Reshaping a nanobody against a bacterial DUF4194 domain

The starting design is a 113-residue nanobody that sits against a bacterial DUF4194 domain-containing protein, using all three CDR loops and part of its framework. Every structure here is model-generated, and every effect on binding is predicted from those structures rather than measured. Numbering runs sequentially along each chain, with no antibody scheme.

Target: MNYPTKHYEIVQNLLNGKFILHKDEIFDIVSGNYDFYKMFFKKSFKYDLIKTSEVIYLASDNTSEKFSRNLMLVLAILVDYINLQGKDIYEELYKSYKISEIESIIKNSSYKSVCRNIVIEQLFKNDCQKRNIINYNSEYDTFQFTSAINVFLEQAKDISKMNYIEEEEGQKELI

Starting nanobody: DVQLQASGGGSVQAGGSLRLSCVASQNIVDKYLMGWYRQVPGSQRERVALINDGFINYAGSVEGRFTISRDNAKNSIYLQMNNLKPEDSAVYYCRARYYDDYWGQGTQVTVSS

Folding the sequences together gives this model.
């Protein structure tokens, strides 16, 4: 049995939490060897390999991490902000942002207290960047979301709607 | 001000292909959200495709047939349109979005049965 080409790179990227984007050279390699990698990660690490049309990444029942919670909360606030302005989510979400712009949106939101202990710069420049969820441009001090954010977007939309409804009915906290 | 020049439109029979190009007058393609939109007279512009460095999105009606791409060195984006249908006939516009919002002049695509 021969390992797929770039096996070391694939395993290291996925174990580090990186999303493999459809544009990445290794996306097709993992896709073409999906049954091998699915079994490899399941048997070796108890991780589930997830492939969509856009991304490949690892998930686990034990990955209820502070990072995922924090990102979904921030994303829910951002989605709510965009919706309140009547703008198209894809046109507005995927434009370039400064981190200070995200901080300002959160500070001026009705839900700022939920994010009080989140260090926005670390969330994006460290955690999101290493996972391929954003691309950071140091020349302009801006970032853009990648298609990996779509994994979180549907959940963030649900949190935004649920939080809005539950605040009217019983004031339940965001997750 | 940024100028966007769209080109590559034309007439083609159904099932044919066209390649649209959009050249920006400044080096913006690597930091702006770039896109193709189309408009039939009497209708609103509709999003066809969007691209940044790690994101590509297609309208459901063109997914699998159209491919957006970019060339940062040429400060350009492209739209490869395959298996064209009469309902793809429209004026196609390129767009560059950051804080500011620039539109090209458009290029006509006509697909005959």
């Amino acid at each position: 049995m021969n390992y797929p080409t770039k096996h070391y790179e694939i395993v290291q990227n996925l174990l580090n939490g990186k999303f493999i984007l459809h544009k990445d050279e290794i996306f097709d390699i993992v896709s073409g060897n999906y049954d091998f990698y699915k079994m490899f990660f399941k048997k070796s690490f108890k991780y589930d390999l997830i492939k969509t049309s856009e991304v490949i990444y690892l998930a686990s029942d034990n990955t209820s991490e502070k990072f995922s919670r924090n990102l979904m909360l921030v994303l829910a606030i951002l989605v709510d902000y965009i919706n309140l302005q009547g703008k198209d989510i894809y046109e507005e979400l995927y434009k370039s942002y400064k981190i200070s712009e995200i901080e300002s949106i959160i500070k001026n939101s009705s839900y700022k207290s939920v994010c009080r202990n989140i260090v926005i710069e670390q969330l994006f420049k460290n955690d999101c960047q290493k996972r391929n969820i954003i691309n950071y441009n140091s020349e302009y001090d801006t970032f853009q979301f990648t298609s990996a954010i779509n994994v979180f977007l549907e959940q963030a939309k649900d949190i935004s709607k649920m939080n809005y409804i539950e605040e009217e009915e019983g004031q339940k906290e965001l997750i | 001000d940024v100028q966007l020049q769209a080109s590559g439109g034309g007439s083609v029979q159904a099932g044919g292909s066209l390649r649209l190009s959009c050249v920006a007058s400044q080096n913006i393609v690597d930091k702006y959200l770039m896109g193709w939109y189309r408009q039939v007279p009497g209708s609103q512009r509709e999003r066809v495709a969007l691209i940044n460095d790690g994101f590509i999105n297609y309208a459901g009606s063109v997914e699998g047939r159209f491919t957006i791409s970019r060339d940062n060195a040429k400060n350009s984006i492209y739209l490869q349109m395959n298996n064209l249908k009469p309902e793809d006939s429209a004026v196609y516009y390129c767009r560059a979005r950051y804080y500011d919002d620039y539109w090209g002049q458009g290029t006509q695509v006509t697909v005959s049965s």

The binder's L33, Y37, R47, L50 and F55 gather around a target helix carrying Y90, E91 and Y94. Its R47, R95 and R97 form salt bridges with target D88, E91 and E92, respectively. CDR2 hydrogen-bonds to the target backbone at Y94, F145 and S147, while CDR3 reaches target S96 and E101. Each variant is made from the best design so far, the parent, and compared with it.

We begin with I56T in CDR2, where the isoleucine only grazes target E54. The model estimates that this improves binding. The threonine merely brushes target S147, but binder R47 gains a salt bridge to target E91 and binder N57 settles against target Y90, while F55 loses its contact with target S147. The benefit is probably indirect, from a small resettling of the interface. T56 is carried forward.

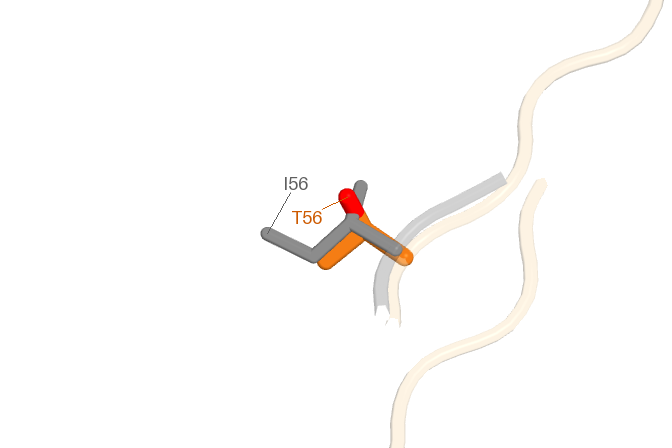
Close-up of I56T, with the old side chain gray and the new one orange; target residues, blue in these views, are too distant to appear here. The close-ups each come from a single predicted structure, whose polar contacts are dashed; the text goes by what most predictions agree on, which may be fewer bonds.

Next is Y32D/N52E. In CDR1, Y32 hardly reaches target Q144, whereas N52 in CDR2 packs against it and hydrogen-bonds to the target backbone at Y94 and F145. This variant is a far weaker predicted binder than the parent, and the model cannot place it reliably. An asparagine amide can donate hydrogen bonds and a glutamate carboxylate cannot, which may explain the loss, though Y32D could contribute too.

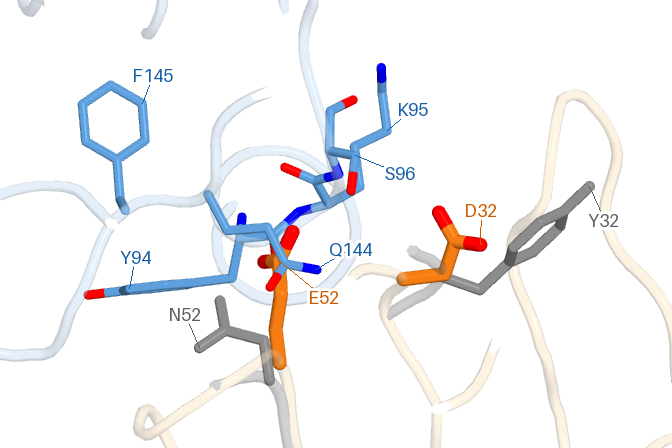
Y32D/N52E overlaid beside target Y94, Q144 and F145.

D30N/L33W changes two CDR1 residues. D30 lies at the fringe, near target N137 and Q144, and L33 rests on target E91, Y94 and K95. Here the prediction is much worse binding. The pose shifts: W33 packs on target Y94 and bonds to the F145 backbone, N30 grazes target K23, and binder D53 picks up target H22 and K23. Binder K31 loses target S96 and Y140, and the bridge from R47 to target E91 goes. The indole may be too bulky for the leucine's place, although it is not tested alone.

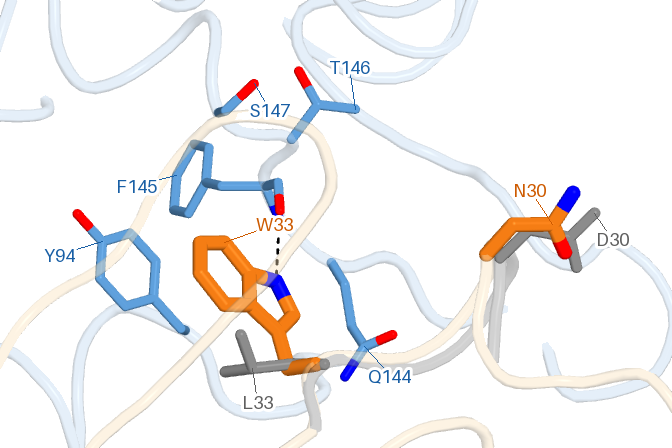
D30N/L33W overlaid near target Y94, Q144 and F145.

N52L/F55H alters the backbone-binding asparagine along with F55, which lies against target Y90, Y94 and T146. By the model's estimate, binding falls sharply, and no dependable pose emerges. Leucine cannot make the amide's hydrogen bonds, and histidine offers a smaller, more polar ring to the target's tyrosines. Either could be responsible.

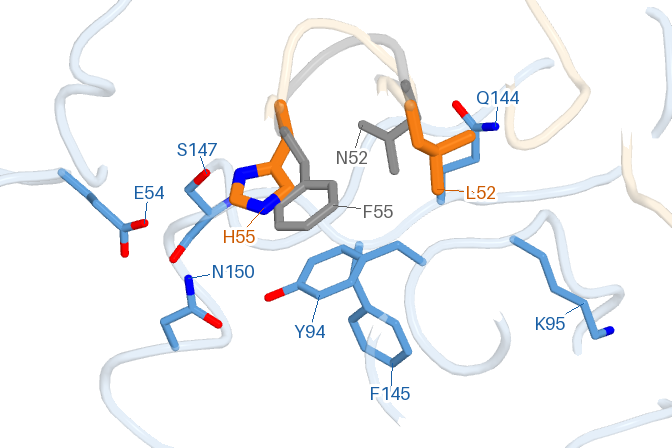
N52L/F55H overlaid near target Y94, Q144, F145 and S147.

F55W/Y99F enlarges that same ring and removes the hydroxyl from Y99 in CDR3, which packs on and hydrogen-bonds to target E101. The computed result is a far weaker binder. W55 still lies on target Y90 and Y94, but binder N52 and G54 lose bonds to target F145 and S147, and R47 loses its bridge to target E91. F99 just grazes target K98. Plausibly the larger ring displaces CDR2 while CDR3 loses a polar anchor.

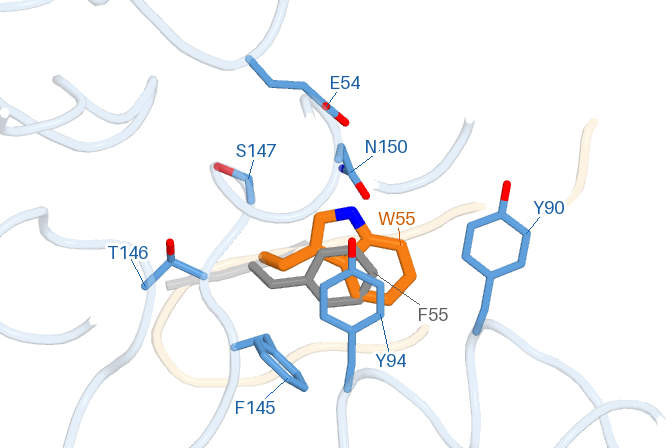
The F55W substitution among target Y90, Y94, T146 and S147.

F55Y/R97H pairs another change to the ring with one in CDR3, where R97 bridges to target E92 and packs on K95 but also sits near the positively charged target K87. This variant is expected to bind better. Y55 stays on target Y94 and adds a hydrogen bond to the Y90 backbone. H97 hydrogen-bonds to target E92 and keeps the K95 contact, without the close like charge. Binder D53 gains a backbone bond with target K23, while L50 and N57 ease off target Y90. The new hydroxyl and the reduced repulsion could both help, and both substitutions enter the parent.

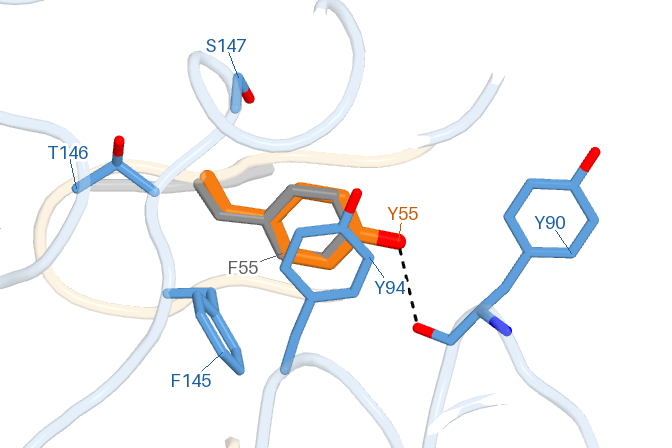
The F55Y substitution with target Y90, Y94 and T146.

Y55S replaces the tyrosine that now spans target Y90 and Y94 with a much smaller hydroxyl-bearing residue. The model puts binding far lower and finds no trustworthy pose. Serine presumably can neither reach the target's Y90 backbone nor cover Y94, so a hydroxyl alone seems insufficient.

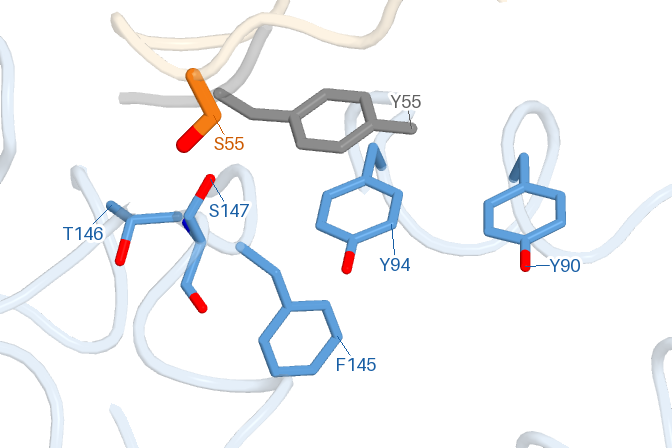
Y55S overlaid near target Y90, Y94 and T146.

N52L/Y55F removes the side-chain groups through which binder N52 bonds to the target's Y94 and F145 backbone and Y55 to its Y90 backbone. Predicted binding is far weaker than the parent's, with no settled pose. Since earlier designs dock with phenylalanine at 55, suspicion falls mainly on N52L, though the pair does not isolate it.

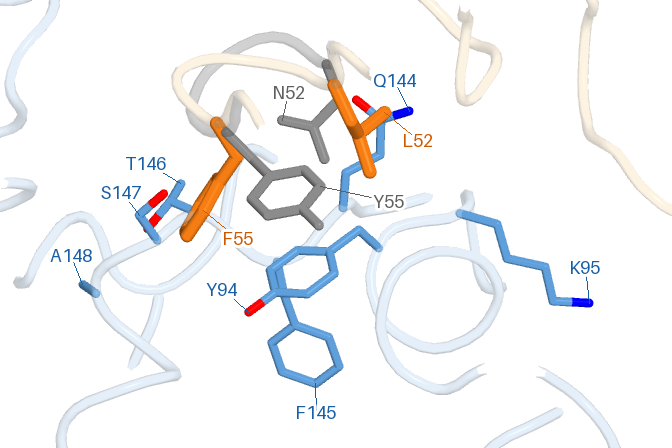
N52L/Y55F overlaid beside target Y94, Q144 and F145.

L33W/N57F puts aromatics in place of the leucine on target E91, Y94 and K95 and a CDR2 asparagine that only skims target Y90. In the model, this one binds about as well as the parent. It docks differently, however: W33 lies on target R69, M72, L73, Q155 and I159, and F57 on target L73, I159, M162 and Y164. The rings seem to favor another, largely hydrophobic patch, so the tie is no evidence that they fit the original site. The parent stays.

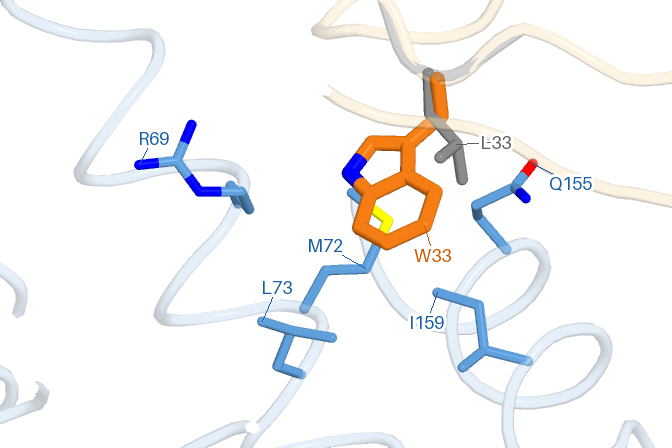
The L33W substitution overlaid near target R69, M72, L73, Q155 and I159.

Y99L exchanges the tyrosine bonded to target E101 for an aliphatic side chain. The model estimates that this weakens binding. L99 scarcely reaches the glutamate, and binder D53 loses its backbone bond with target K23, although Y98 gains contact with target T142. The likely cost is the missing hydrogen-bond donor facing the carboxylate.

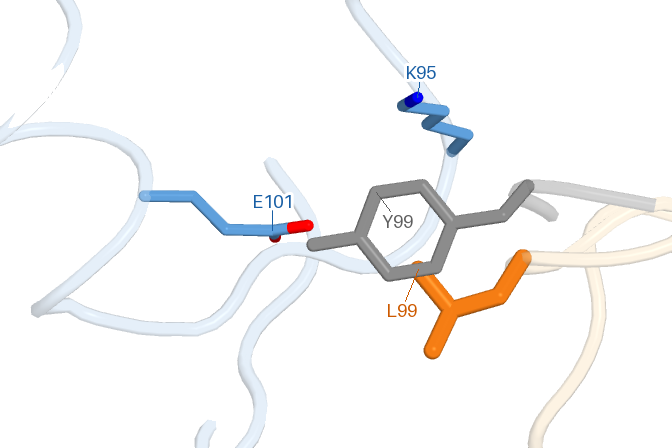
Y99L beside target K95 and E101.

R95I/Y98R changes two CDR3 residues: R95, which forms a salt bridge with target E91, and Y98, which rests on target S96. The variant comes out far weaker computationally and lacks a reliable pose. Isoleucine cannot pair with the glutamate, and the new arginine would sit near target K95 and K98, so lost attraction and added repulsion may both matter.

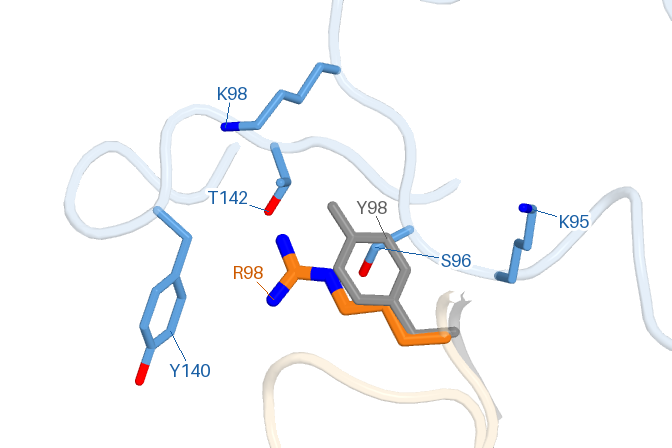
The Y98R substitution overlaid among target K95, S96, K98 and Y140.

G54I/Y55V places two branched side chains in CDR2, where G54 bonds through its backbone to target S147 and Y55 engages target Y90 and Y94. The expectation is much worse binding, and the model cannot settle on a placement. Isoleucine probably crowds the close backbone approach, while valine lacks both ring and hydroxyl; their effects cannot be separated.

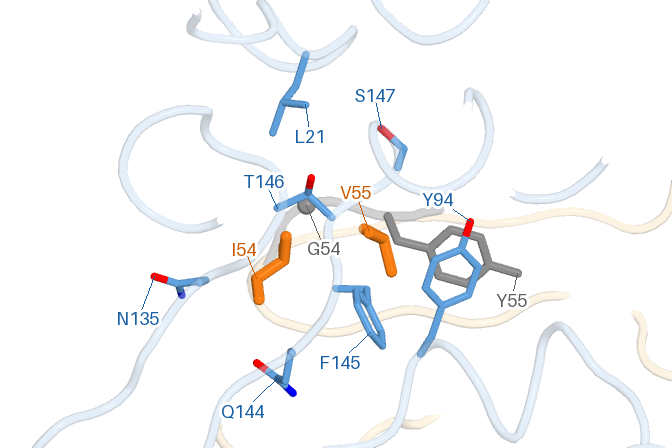
G54I/Y55V near target Y94, F145, T146 and S147.

D53Y/Y99Q involves both edges of the site. In CDR2, D53 forms a salt bridge with target K23, packs on N135 and makes backbone hydrogen bonds with both, while Y99 holds target E101. Our model estimates that the pair strengthens binding. Y53 lies against target K23 and N135 and makes a backbone hydrogen bond with Q144, and Q99 preserves the bond to target E101. Broader packing may outweigh the lost salt bridge, and glutamine supplies the donor that leucine lacks. Neither can be credited alone, and both are carried forward.

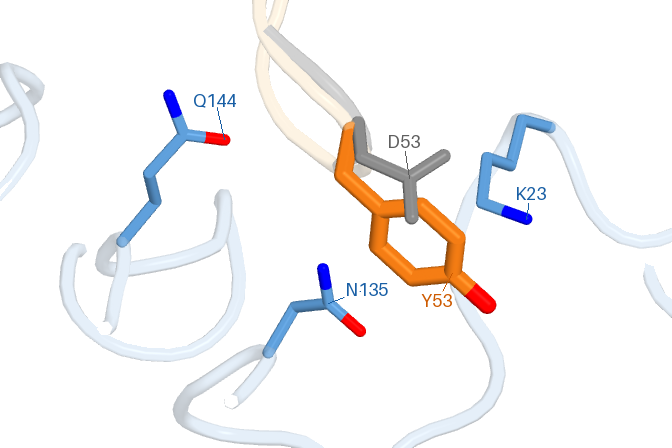
The D53Y substitution with target K23, N135 and Q144.

Y55H swaps the ring that packs on target Y94 and T146 and bonds to the Y90 backbone. This variant is predicted to be far weaker than the parent, with no credible pose. Aromaticity alone appears not to be enough: histidine is probably too short for the tyrosine's hydrogen bond and too polar to pack as phenylalanine does.

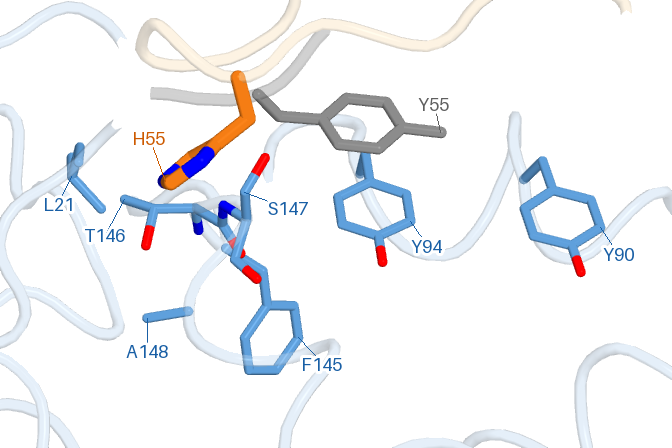
Y55H overlaid near target Y90, Y94 and T146.

N57G removes a CDR2 side chain that makes only glancing contact with target Y90. Modelled binding is much worse, and the pose becomes uncertain. The contacts do not explain this; glycine might loosen the segment supporting Y55.

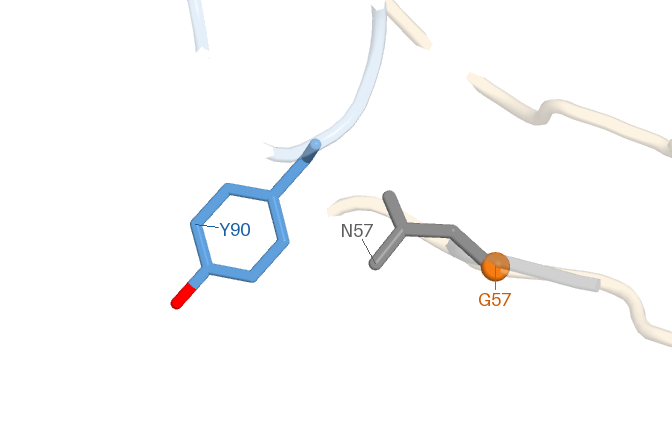
N57G overlaid beside target Y90.

The best design overall is D53Y/F55Y/I56T/R97H/Y99Q, which has a confidently modelled interface and is predicted to bind far better than the start.

Final nanobody: DVQLQASGGGSVQAGGSLRLSCVASQNIVDKYLMGWYRQVPGSQRERVALINYGYTNYAGSVEGRFTISRDNAKNSIYLQMNNLKPEDSAVYYCRAHYQDDYWGQGTQVTVSS

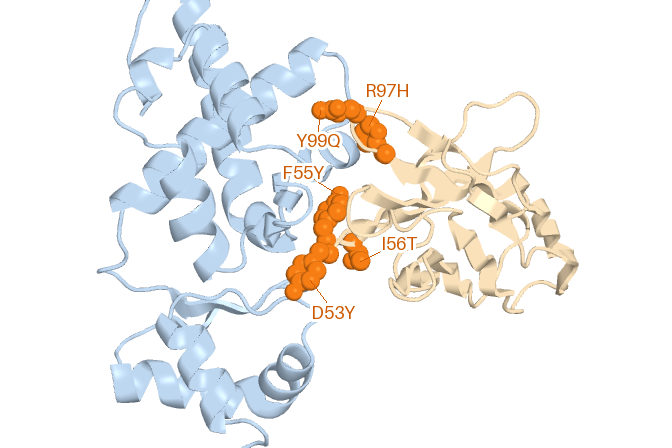
The final complex, with the target pale blue, the binder pale orange and side chains that differ from the start as orange spheres.

For this target, the predictions favor a CDR2 fitted closely to exposed backbone. That means the N52 amide facing target Y94 and F145, glycine at 54 against target S147, and tyrosine at 55 covering target Y94 while bonding to the Y90 backbone. They favor threonine over isoleucine at 56, and keeping N57 despite its slight contact. The best design retains binder R47, R95 and Y37 against the target's acidic D88 and E91, with the modestly sized L33 on the helix. It also uses histidine at 97 facing target E92, tyrosine at 53 on target K23 and N135, and a hydrogen-bond donor at 99 for target E101.

The clearest things to avoid are serine or histidine at 55, glycine at 57 and leucine at 99. On evidence from paired substitutions only, the predictions also discourage replacing N52, G54 or R95, adding positive charge at 98, and using tryptophan at 55 or at 33, where both variants carrying it move away from the parent's pose.